Student: How does a binder grip a site that mixes an exposed tryptophan and other greasy side chains with charged residues and a strand edge? The target is an archaeal DUF504 domain-containing protein, and the binder is a nanobody.

Target: MAELKGKSVRSVINRVLWDHSMSPEDFKAVYADRFEGSCKEFSLADVERIEGSFIILKSGTLIPLHRIRKIYDAKTGETMISR

Starting nanobody: QVQLVESGGGLVQAGDSLRLSCAASGRTSSLQTVAWFRQAPGKEREFVAAILLSEGLTYYADSVRGRFTISKDNAKNTVNLRMNSLKSEDTAIYYCAASNLIIGKGQFRPELFEYWGQGTQVTVSS

Computed backbone of the complex, before any changes:
């Protein structure tokens, strides 16, 4: 997988959330769980807002931006950003 | 600590164009999102268009998409709404609103906006 040069996790999420041509339900984010050795996923369709350095899901879950490892298009398999 | 002032409203005929401006002053450096809302008599305030200041990304309500354009003016702290092909249904008070939040698709609700202008009247006659 190639990491997108010059892009940040925040800017990738912003593009998916605001671009009329993108459907957030097609995109997944992988984040590091607090417990070592595990990762979790959420759909970008579940994001309500970003406040400061936190993603806030519609469920109320808060996910720090720095824990995001990967964002990918689940429809095509394309990785948007990986770190 | 942020003040928003709208201008550019008026009376126009259906099919005309109009340009609204929102001037922001005060402690504006933390603002992320500026949006226009509108309210017709007897109706709830509804979302019109938004711009994400840091990246210039824009989003529109379906009812105005393709007719209205939101943009950040190169003059600092001004956000404009260019309204083309106006219809009588566009008659409303237009409000500029601002938030420190980056807001998700479909989540542009008034309660997420901390700062509001006084509104400017747009009246579209047939």
């Amino acid at each position: 997988m190639a990491e997108l040069k010059g892009k940040s996790v925040r800017s990738v999420i912003n593009r998916v959330l605001w671009d009329h041509s993108m459907s957030p339900e097609d995109f997944k984010a992988v984040y590091a769980d607090r417990f070592e050795g595990s990762c979790k996923e959420f759909s970008l369709a579940d994001v309500e807002r970003i406040e400061g350095s936190f993603i806030i899901l519609k469920s109320g879950t808060l996910i720090p931006l720095h824990r995001i490892r990967k964002i990918y298009d689940a429809k095509t398999g394309e990785t948007m950003i990986s770190r | 600590q942020v003040q928003l002032v709208e201008s550019g409203g008026g009376l126009v005929q259906a099919g005309d164009s109009l340009r609204l401006s929102c001037a922001a002053s005060g402690r504006t450096s933390s603002l992320q999102t500026v949006a226009w809302f509108r309210q017709a008599p007897g109706k709830e305030r509804e979302f019109v268009a938004a711009i994400l200041l840091s990246e210039g990304l824009t989003y529109y309500a379906d009812s105005v998409r393709g007719r209205f354009t939101i943009s950040k003016d190169n003059a600092k702290n001004t956000v404009n709404l260019r309204m083309n092909s106006l219809k009588s249904e566009d008659t409303a008070i237009y409000y500029c609103a601002a938030s420190n939040l980056i807001i998700g698709k479909g989540q542009f609700r008034p309660e997420l906006f901390e700062y509001w202008g006084q509104g400017t009247q747009v009246t579209v006659s047939s």

Tutor: Greasy surfaces favor cover from water, while buried polar groups need partners. All structures and outcomes here are computed rather than measured. Numbering runs sequentially along each chain, not by an antibody scheme. Initially, the binder's CDR loops surround the target's helical Trp18, and CDR3 hydrogen-bonds to the strand backbone at Glu48 and Ile50.

Student: In the opening round, would E55D+L112R tighten or loosen the predicted grip?

Tutor: Loosen it greatly. In CDR2, Asp55 keeps the hydrogen bond to the target's Asn14 but loses Glu55's packing against Ser11 and Asn14. In CDR3, Leu112 only grazes the target's Arg49; Arg112 forms a salt bridge with Glu48 but brings positive charge near Arg49. The binder's Gly104 also loses its backbone bond to Glu48. Neither replacement can be blamed alone.

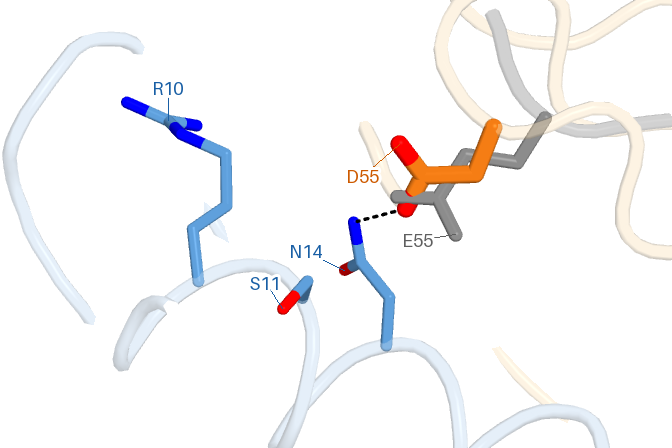
E55D near the target's Arg10, Ser11 and Asn14, with the old side chain gray, the new one orange and target residues blue. These views use one predicted model apiece and draw its polar contacts as dashes; the text follows the consensus of the predictions, so the two can differ.

Student: Does T58Q leave the target bound more firmly?

Tutor: Yes, much more firmly in the prediction, making this the best design so far. Threonine and glutamine at this CDR2 position both just brush the target's Trp18 and His20, so the contacts don't explain the gain.

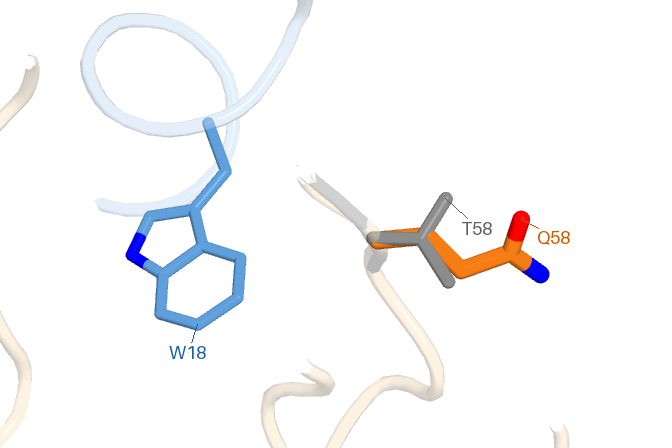
T58Q beside the target's Trp18.

Student: How does L101K change binding?

Tutor: It is predicted to erode binding severely. Leu101 in CDR3 rests against the target's Arg49 and Glu51, whereas the lysine variant has no reliable modelled placement. A long, positive side chain may fit poorly beside Arg49, even with Glu51 nearby.

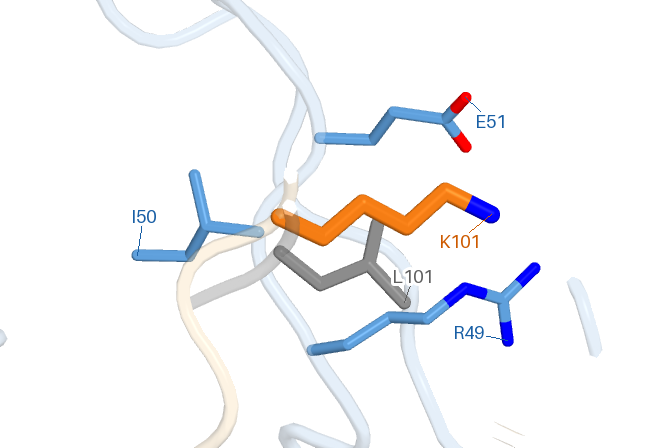
L101K laid onto the earlier design's pose, with the target's Arg49, Ile50 and Glu51.

Student: Is the binder improved by L52F?

Tutor: It appears not; predicted binding worsens sharply. Leu52 in CDR2 nestles against the target's Asn14 and Trp18. With phenylalanine, no trustworthy complex emerges, perhaps because a rigid ring is too bulky there.

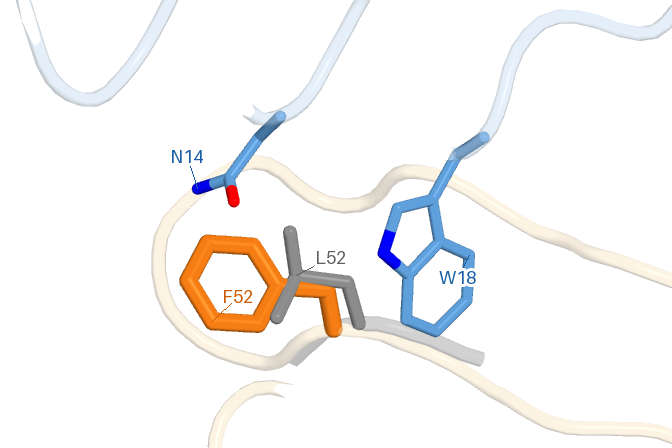
L52F with the target's Asn14 and Trp18.

Student: Does Q58W improve, impair or maintain binding?

Tutor: It likely impairs it, by a wide computed margin. Tryptophan packs against the target's His20, which the binder's Gln58 hardly reaches. That contact doesn't explain the loss, though the large ring may be awkward to accommodate.

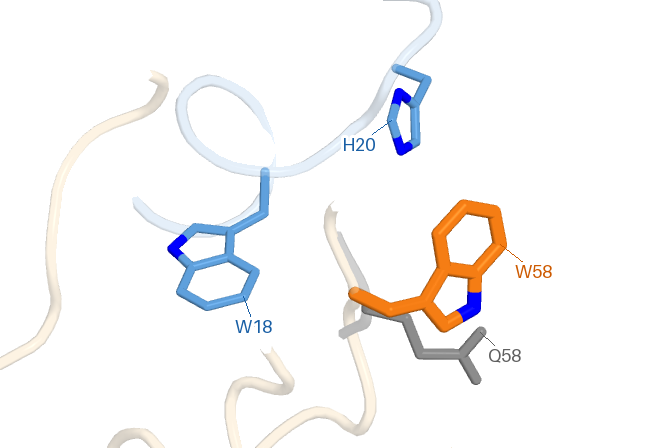
Q58W with the target's Trp18 and His20.

Student: Is F108G enhancing, neutral or detrimental for affinity?

Tutor: Strongly detrimental, as modelled. Phe108 in CDR3 lies against the target's Trp18, while glycine makes no lasting contact, and the binder's Gln107 slips off Glu48. Removing the ring probably uncovers part of the tryptophan.

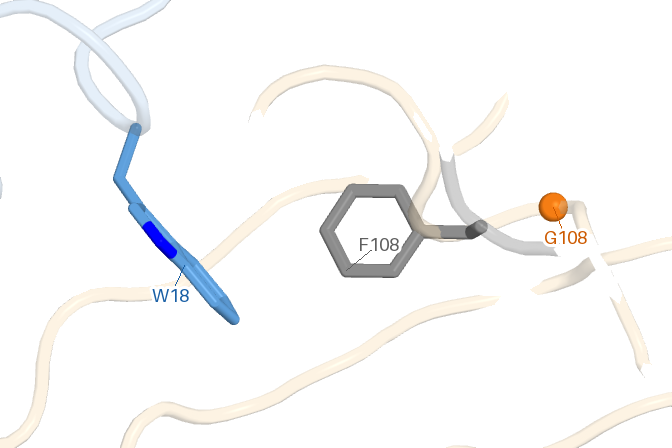
F108G beside the target's Trp18.

Student: Would F108T tighten or loosen the grip?

Tutor: Loosen it considerably, the prediction says. Threonine also fails to keep Phe108's contact with the target's Trp18. The binder's Lys105 gains a backbone bond to Leu17, but Gly104 loses its bond to Glu48. A small branched side chain apparently cannot replace the ring.

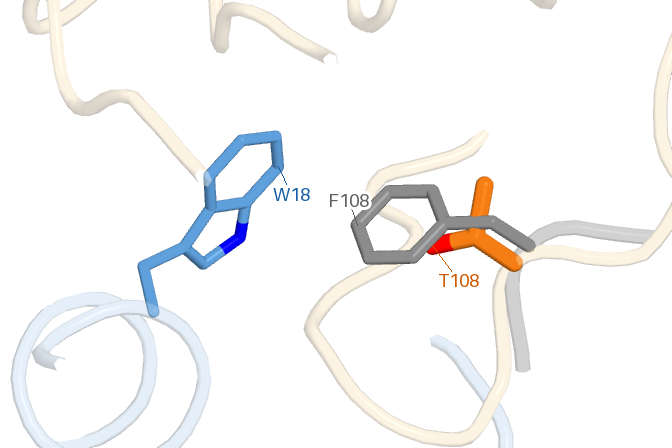
F108T beside the target's Trp18.

Student: I'm curious whether L57D holds the target more firmly than the best design so far.

Tutor: No, far less firmly by prediction. Leu57 in CDR2 covers the target's Asn14, Arg15 and Trp18, and the aspartate variant finds no dependable pose. Despite the nearby arginine, a carboxylate is probably a poor substitute for hydrocarbon against tryptophan.

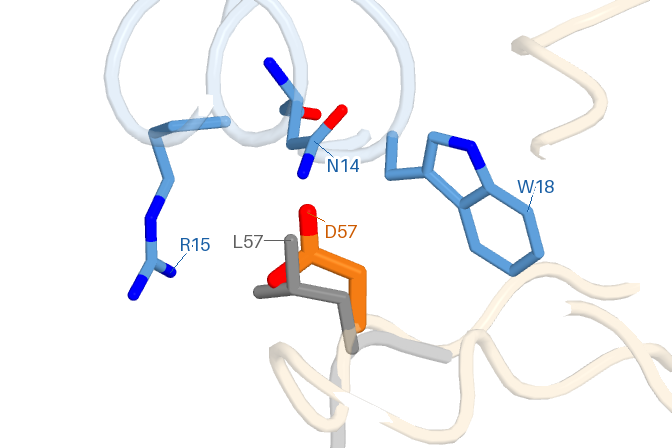
L57D laid onto the earlier design's pose, with the target's Asn14, Arg15 and Trp18.

Student: What does L101A do to binding?

Tutor: It boosts predicted binding and joins T58Q in the best design so far. Alanine still touches the target's Arg49 and Glu51, as leucine does. The binder's Leu112 now packs against Glu48, although its Glu114 comes near the like-charged Glu51. Given the lysine result, a small side chain may let the loop settle better.

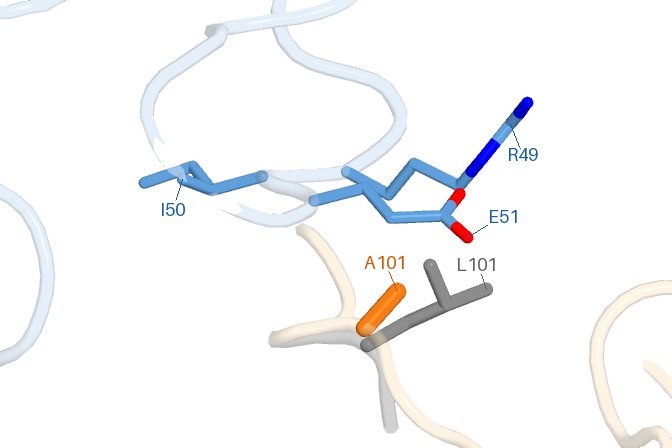
L101A with the target's Arg49, Ile50 and Glu51.

Student: Does Y59R+I102V make a better binder?

Tutor: It appears so in the prediction, and both carry forward. In CDR2, Arg59 retains tyrosine's packing on the target's Trp18 and His20, adding hydrogen bonds to His20 and the Leu17 backbone. In CDR3, Val102 loses isoleucine's packing on the target's Ile50 but keeps the backbone bond to it and the Asn14 contact.

Elsewhere, the binder's Gln58 takes over Tyr60's backbone bond to His20, and Lys105 gains a salt bridge with Glu25, while Glu55 loses its hydrogen bond to Asn14. The credit belongs to the pair.

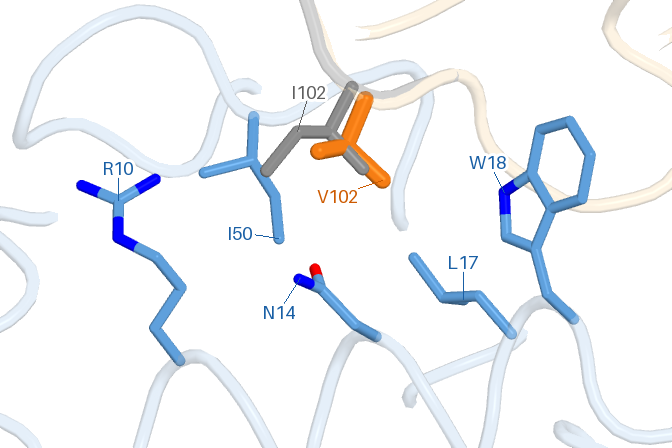
I102V with the target's Asn14, Leu17, Trp18 and Ile50.

Student: What is your estimate for L52Y+L57I?

Tutor: It likely impairs binding heavily. Tyr52 keeps leucine's contacts with the target's Asn14 and Trp18 and adds a hydrogen bond to Asn14, while Ile57 touches Trp18 as leucine does. The binder's Glu55 loses its packing on Asn14, and Arg59 its packing on His20. Ring bulk is a suspect, but this round cannot separate the replacements.

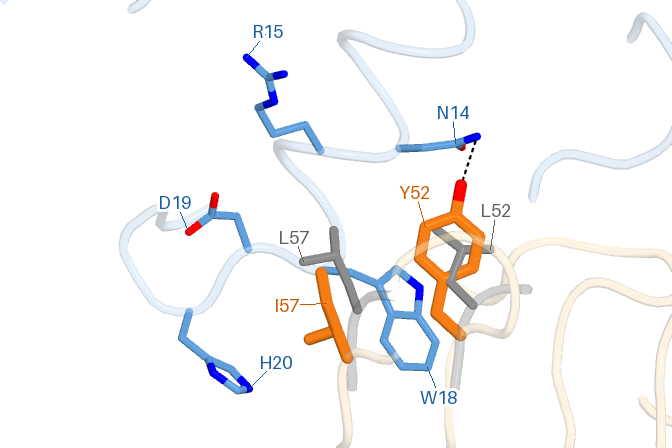
L52Y+L57I with the target's Asn14, Arg15 and Trp18.

Student: How would you classify L57I alone?

Tutor: Neutral in the prediction, so Leu57 stays. Either side chain covers the target's Trp18. The binder's Arg59 again gives up His20 packing for a bond to the Trp18 backbone, and Glu55 pairs with Arg15. This points to Tyr52 as the previous round's problem, consistent with L52F.

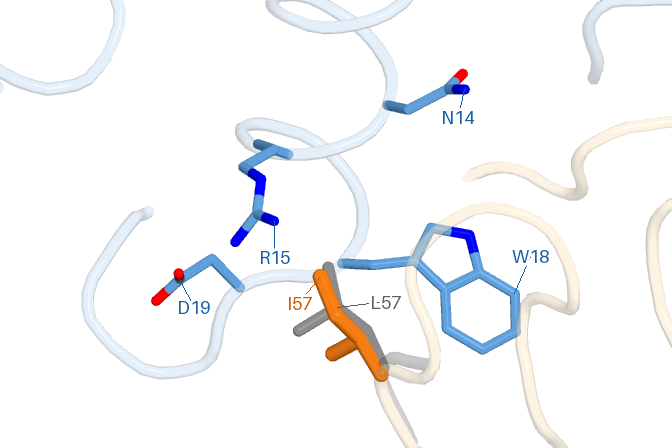
L57I with the target's Asn14, Arg15 and Trp18.

Student: Would R109Y tighten or loosen the hold?

Tutor: Neither, likely, and it isn't kept. Arg109 in CDR3 forms a salt bridge with the target's Glu48, while tyrosine makes no persistent contact. The bridge may be worth little because water competes for both charges.

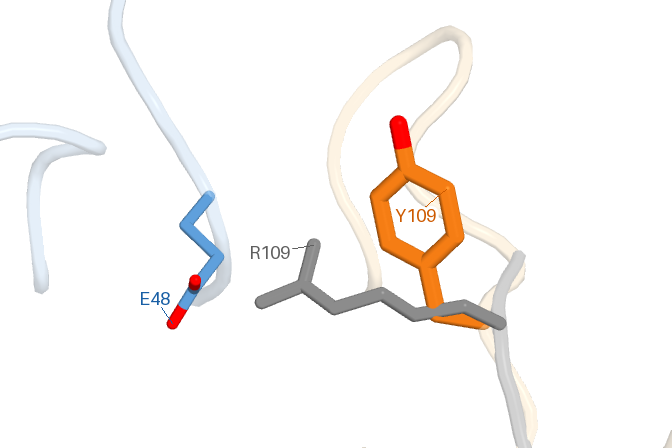
R109Y beside the target's Glu48.

Student: Is the target held more firmly with R59K?

Tutor: No, about as firmly, as computed, so arginine remains. Lysine keeps the contact with the target's Trp18 and the bond to Leu17's backbone, but loses His20, as does the binder's Gln58. A long chain ending in a hydrogen-bond donor may be enough here.

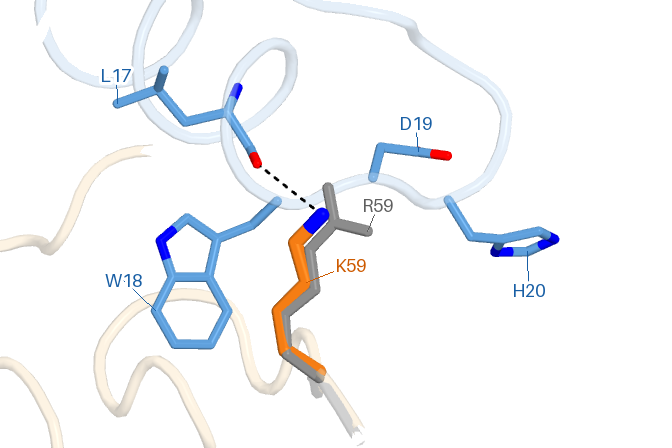
R59K with the target's Leu17, Trp18 and His20.

Student: How does I51L affect binding?

Tutor: It leaves predicted binding about as is, and isn't adopted. Both residues at this CDR2 position scarcely meet the target's Trp18. The binder's Glu55 gains a hydrogen bond to Ser11 and a salt bridge with Arg15, without evident benefit.

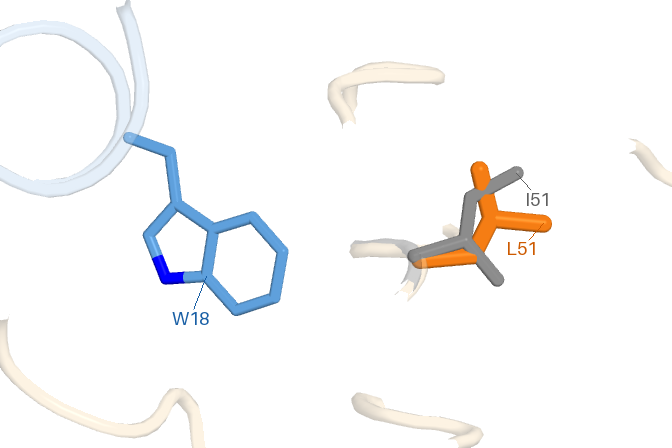
I51L near the target's Trp18.

Student: Is V102L an improvement?

Tutor: It appears not; modelled binding worsens, so valine stays. Leucine preserves the Asn14 contact and the backbone bond to the target's Ile50, and adds packing on Leu17, Trp18 and Ile50. The extra contacts don't explain the decline. Possibly beta-branched residues, like valine and the original isoleucine, better support the extended backbone.

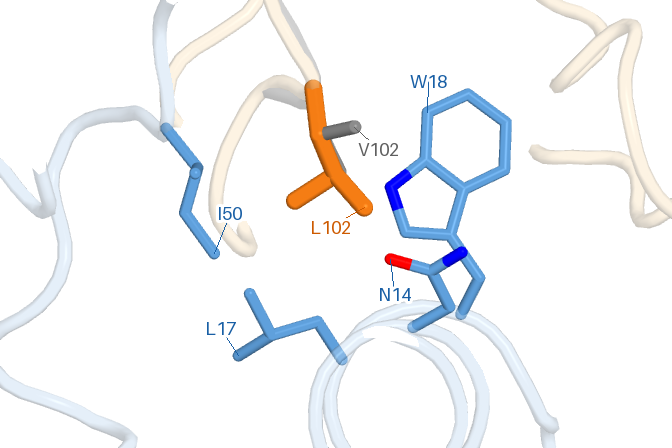
V102L with the target's Asn14, Leu17, Trp18 and Ile50.

Student: Does S54T improve, impair or maintain binding?

Tutor: It likely maintains it, and serine is retained. Both residues only skim the target's Asn14 from CDR2, so the added methyl probably has little to do. The binder's Arg59 loses its packing on His20 at no apparent cost.

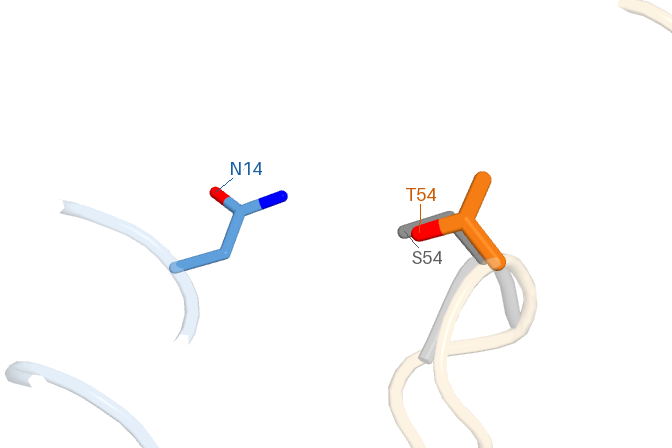
S54T near the target's Asn14.

Student: Where does G104I+F108L fall: enhancing, neutral or detrimental?

Tutor: Very detrimental, by prediction. Ile104 packs against the target's Leu17, Val47 and Glu48 but lacks glycine's backbone bond to Glu48. Leu108 doesn't sustain phenylalanine's contact with Trp18, and the binder's Lys105 loses Pro24 and Glu25. Either replacement could be responsible, though the loss fits the other changes at 108.

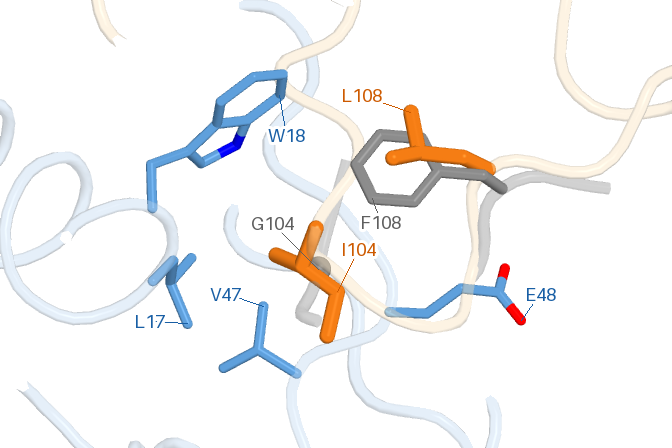
G104I+F108L with the target's Leu17, Trp18, Val47 and Glu48.

Student: Would I51V tighten or loosen the grip?

Tutor: Probably neither, so isoleucine stays. Valine is just as marginal against the target's Trp18, and the binder's Glu55 again pairs with Arg15. This position seems to tolerate modest aliphatic swaps.

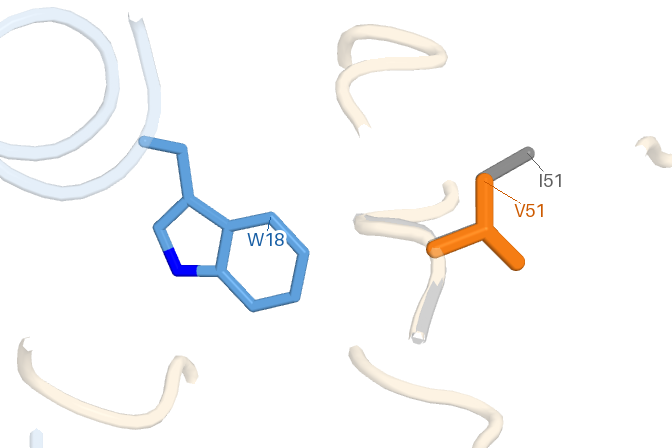
I51V near the target's Trp18.

Student: Which design comes out best overall?

Tutor: The one carrying T58Q+Y59R+L101A+I102V. It is predicted to bind far better than the start, with a confidently modelled interface.

Its sequence: QVQLVESGGGLVQAGDSLRLSCAASGRTSSLQTVAWFRQAPGKEREFVAAILLSEGLQRYADSVRGRFTISKDNAKNTVNLRMNSLKSEDTAIYYCAASNAVIGKGQFRPELFEYWGQGTQVTVSS

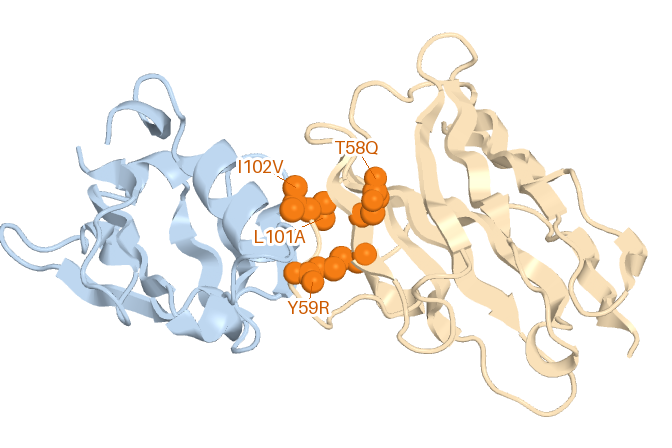
The whole final complex, with the target pale blue, the binder pale orange and side chains that differ from the start as orange spheres.

Student: So what does this target want from a binder?

Tutor: The predictions favor a fitted hydrophobic cover for the target's Trp18: the binder's Phe108, Leu52, and leucine or isoleucine at 57, alongside Thr33 and Ala50. Next to these, they favor glutamine at 58 and arginine or lysine at 59, which reaches the target's Leu17 backbone.

Along the target's strand, they favor a compact CDR3, with alanine at 101 and with Val102 and Gly104 making backbone bonds to Ile50 and Glu48. Binder positions 51, 54 and 109 look tolerant of the replacements tried.

The predictions argue against aromatic rings at 52, aspartate at 57, tryptophan at 58, lysine at 101, leucine at 102 and losing the ring at 108. Added contacts or salt bridges alone are no promise of tighter predicted binding.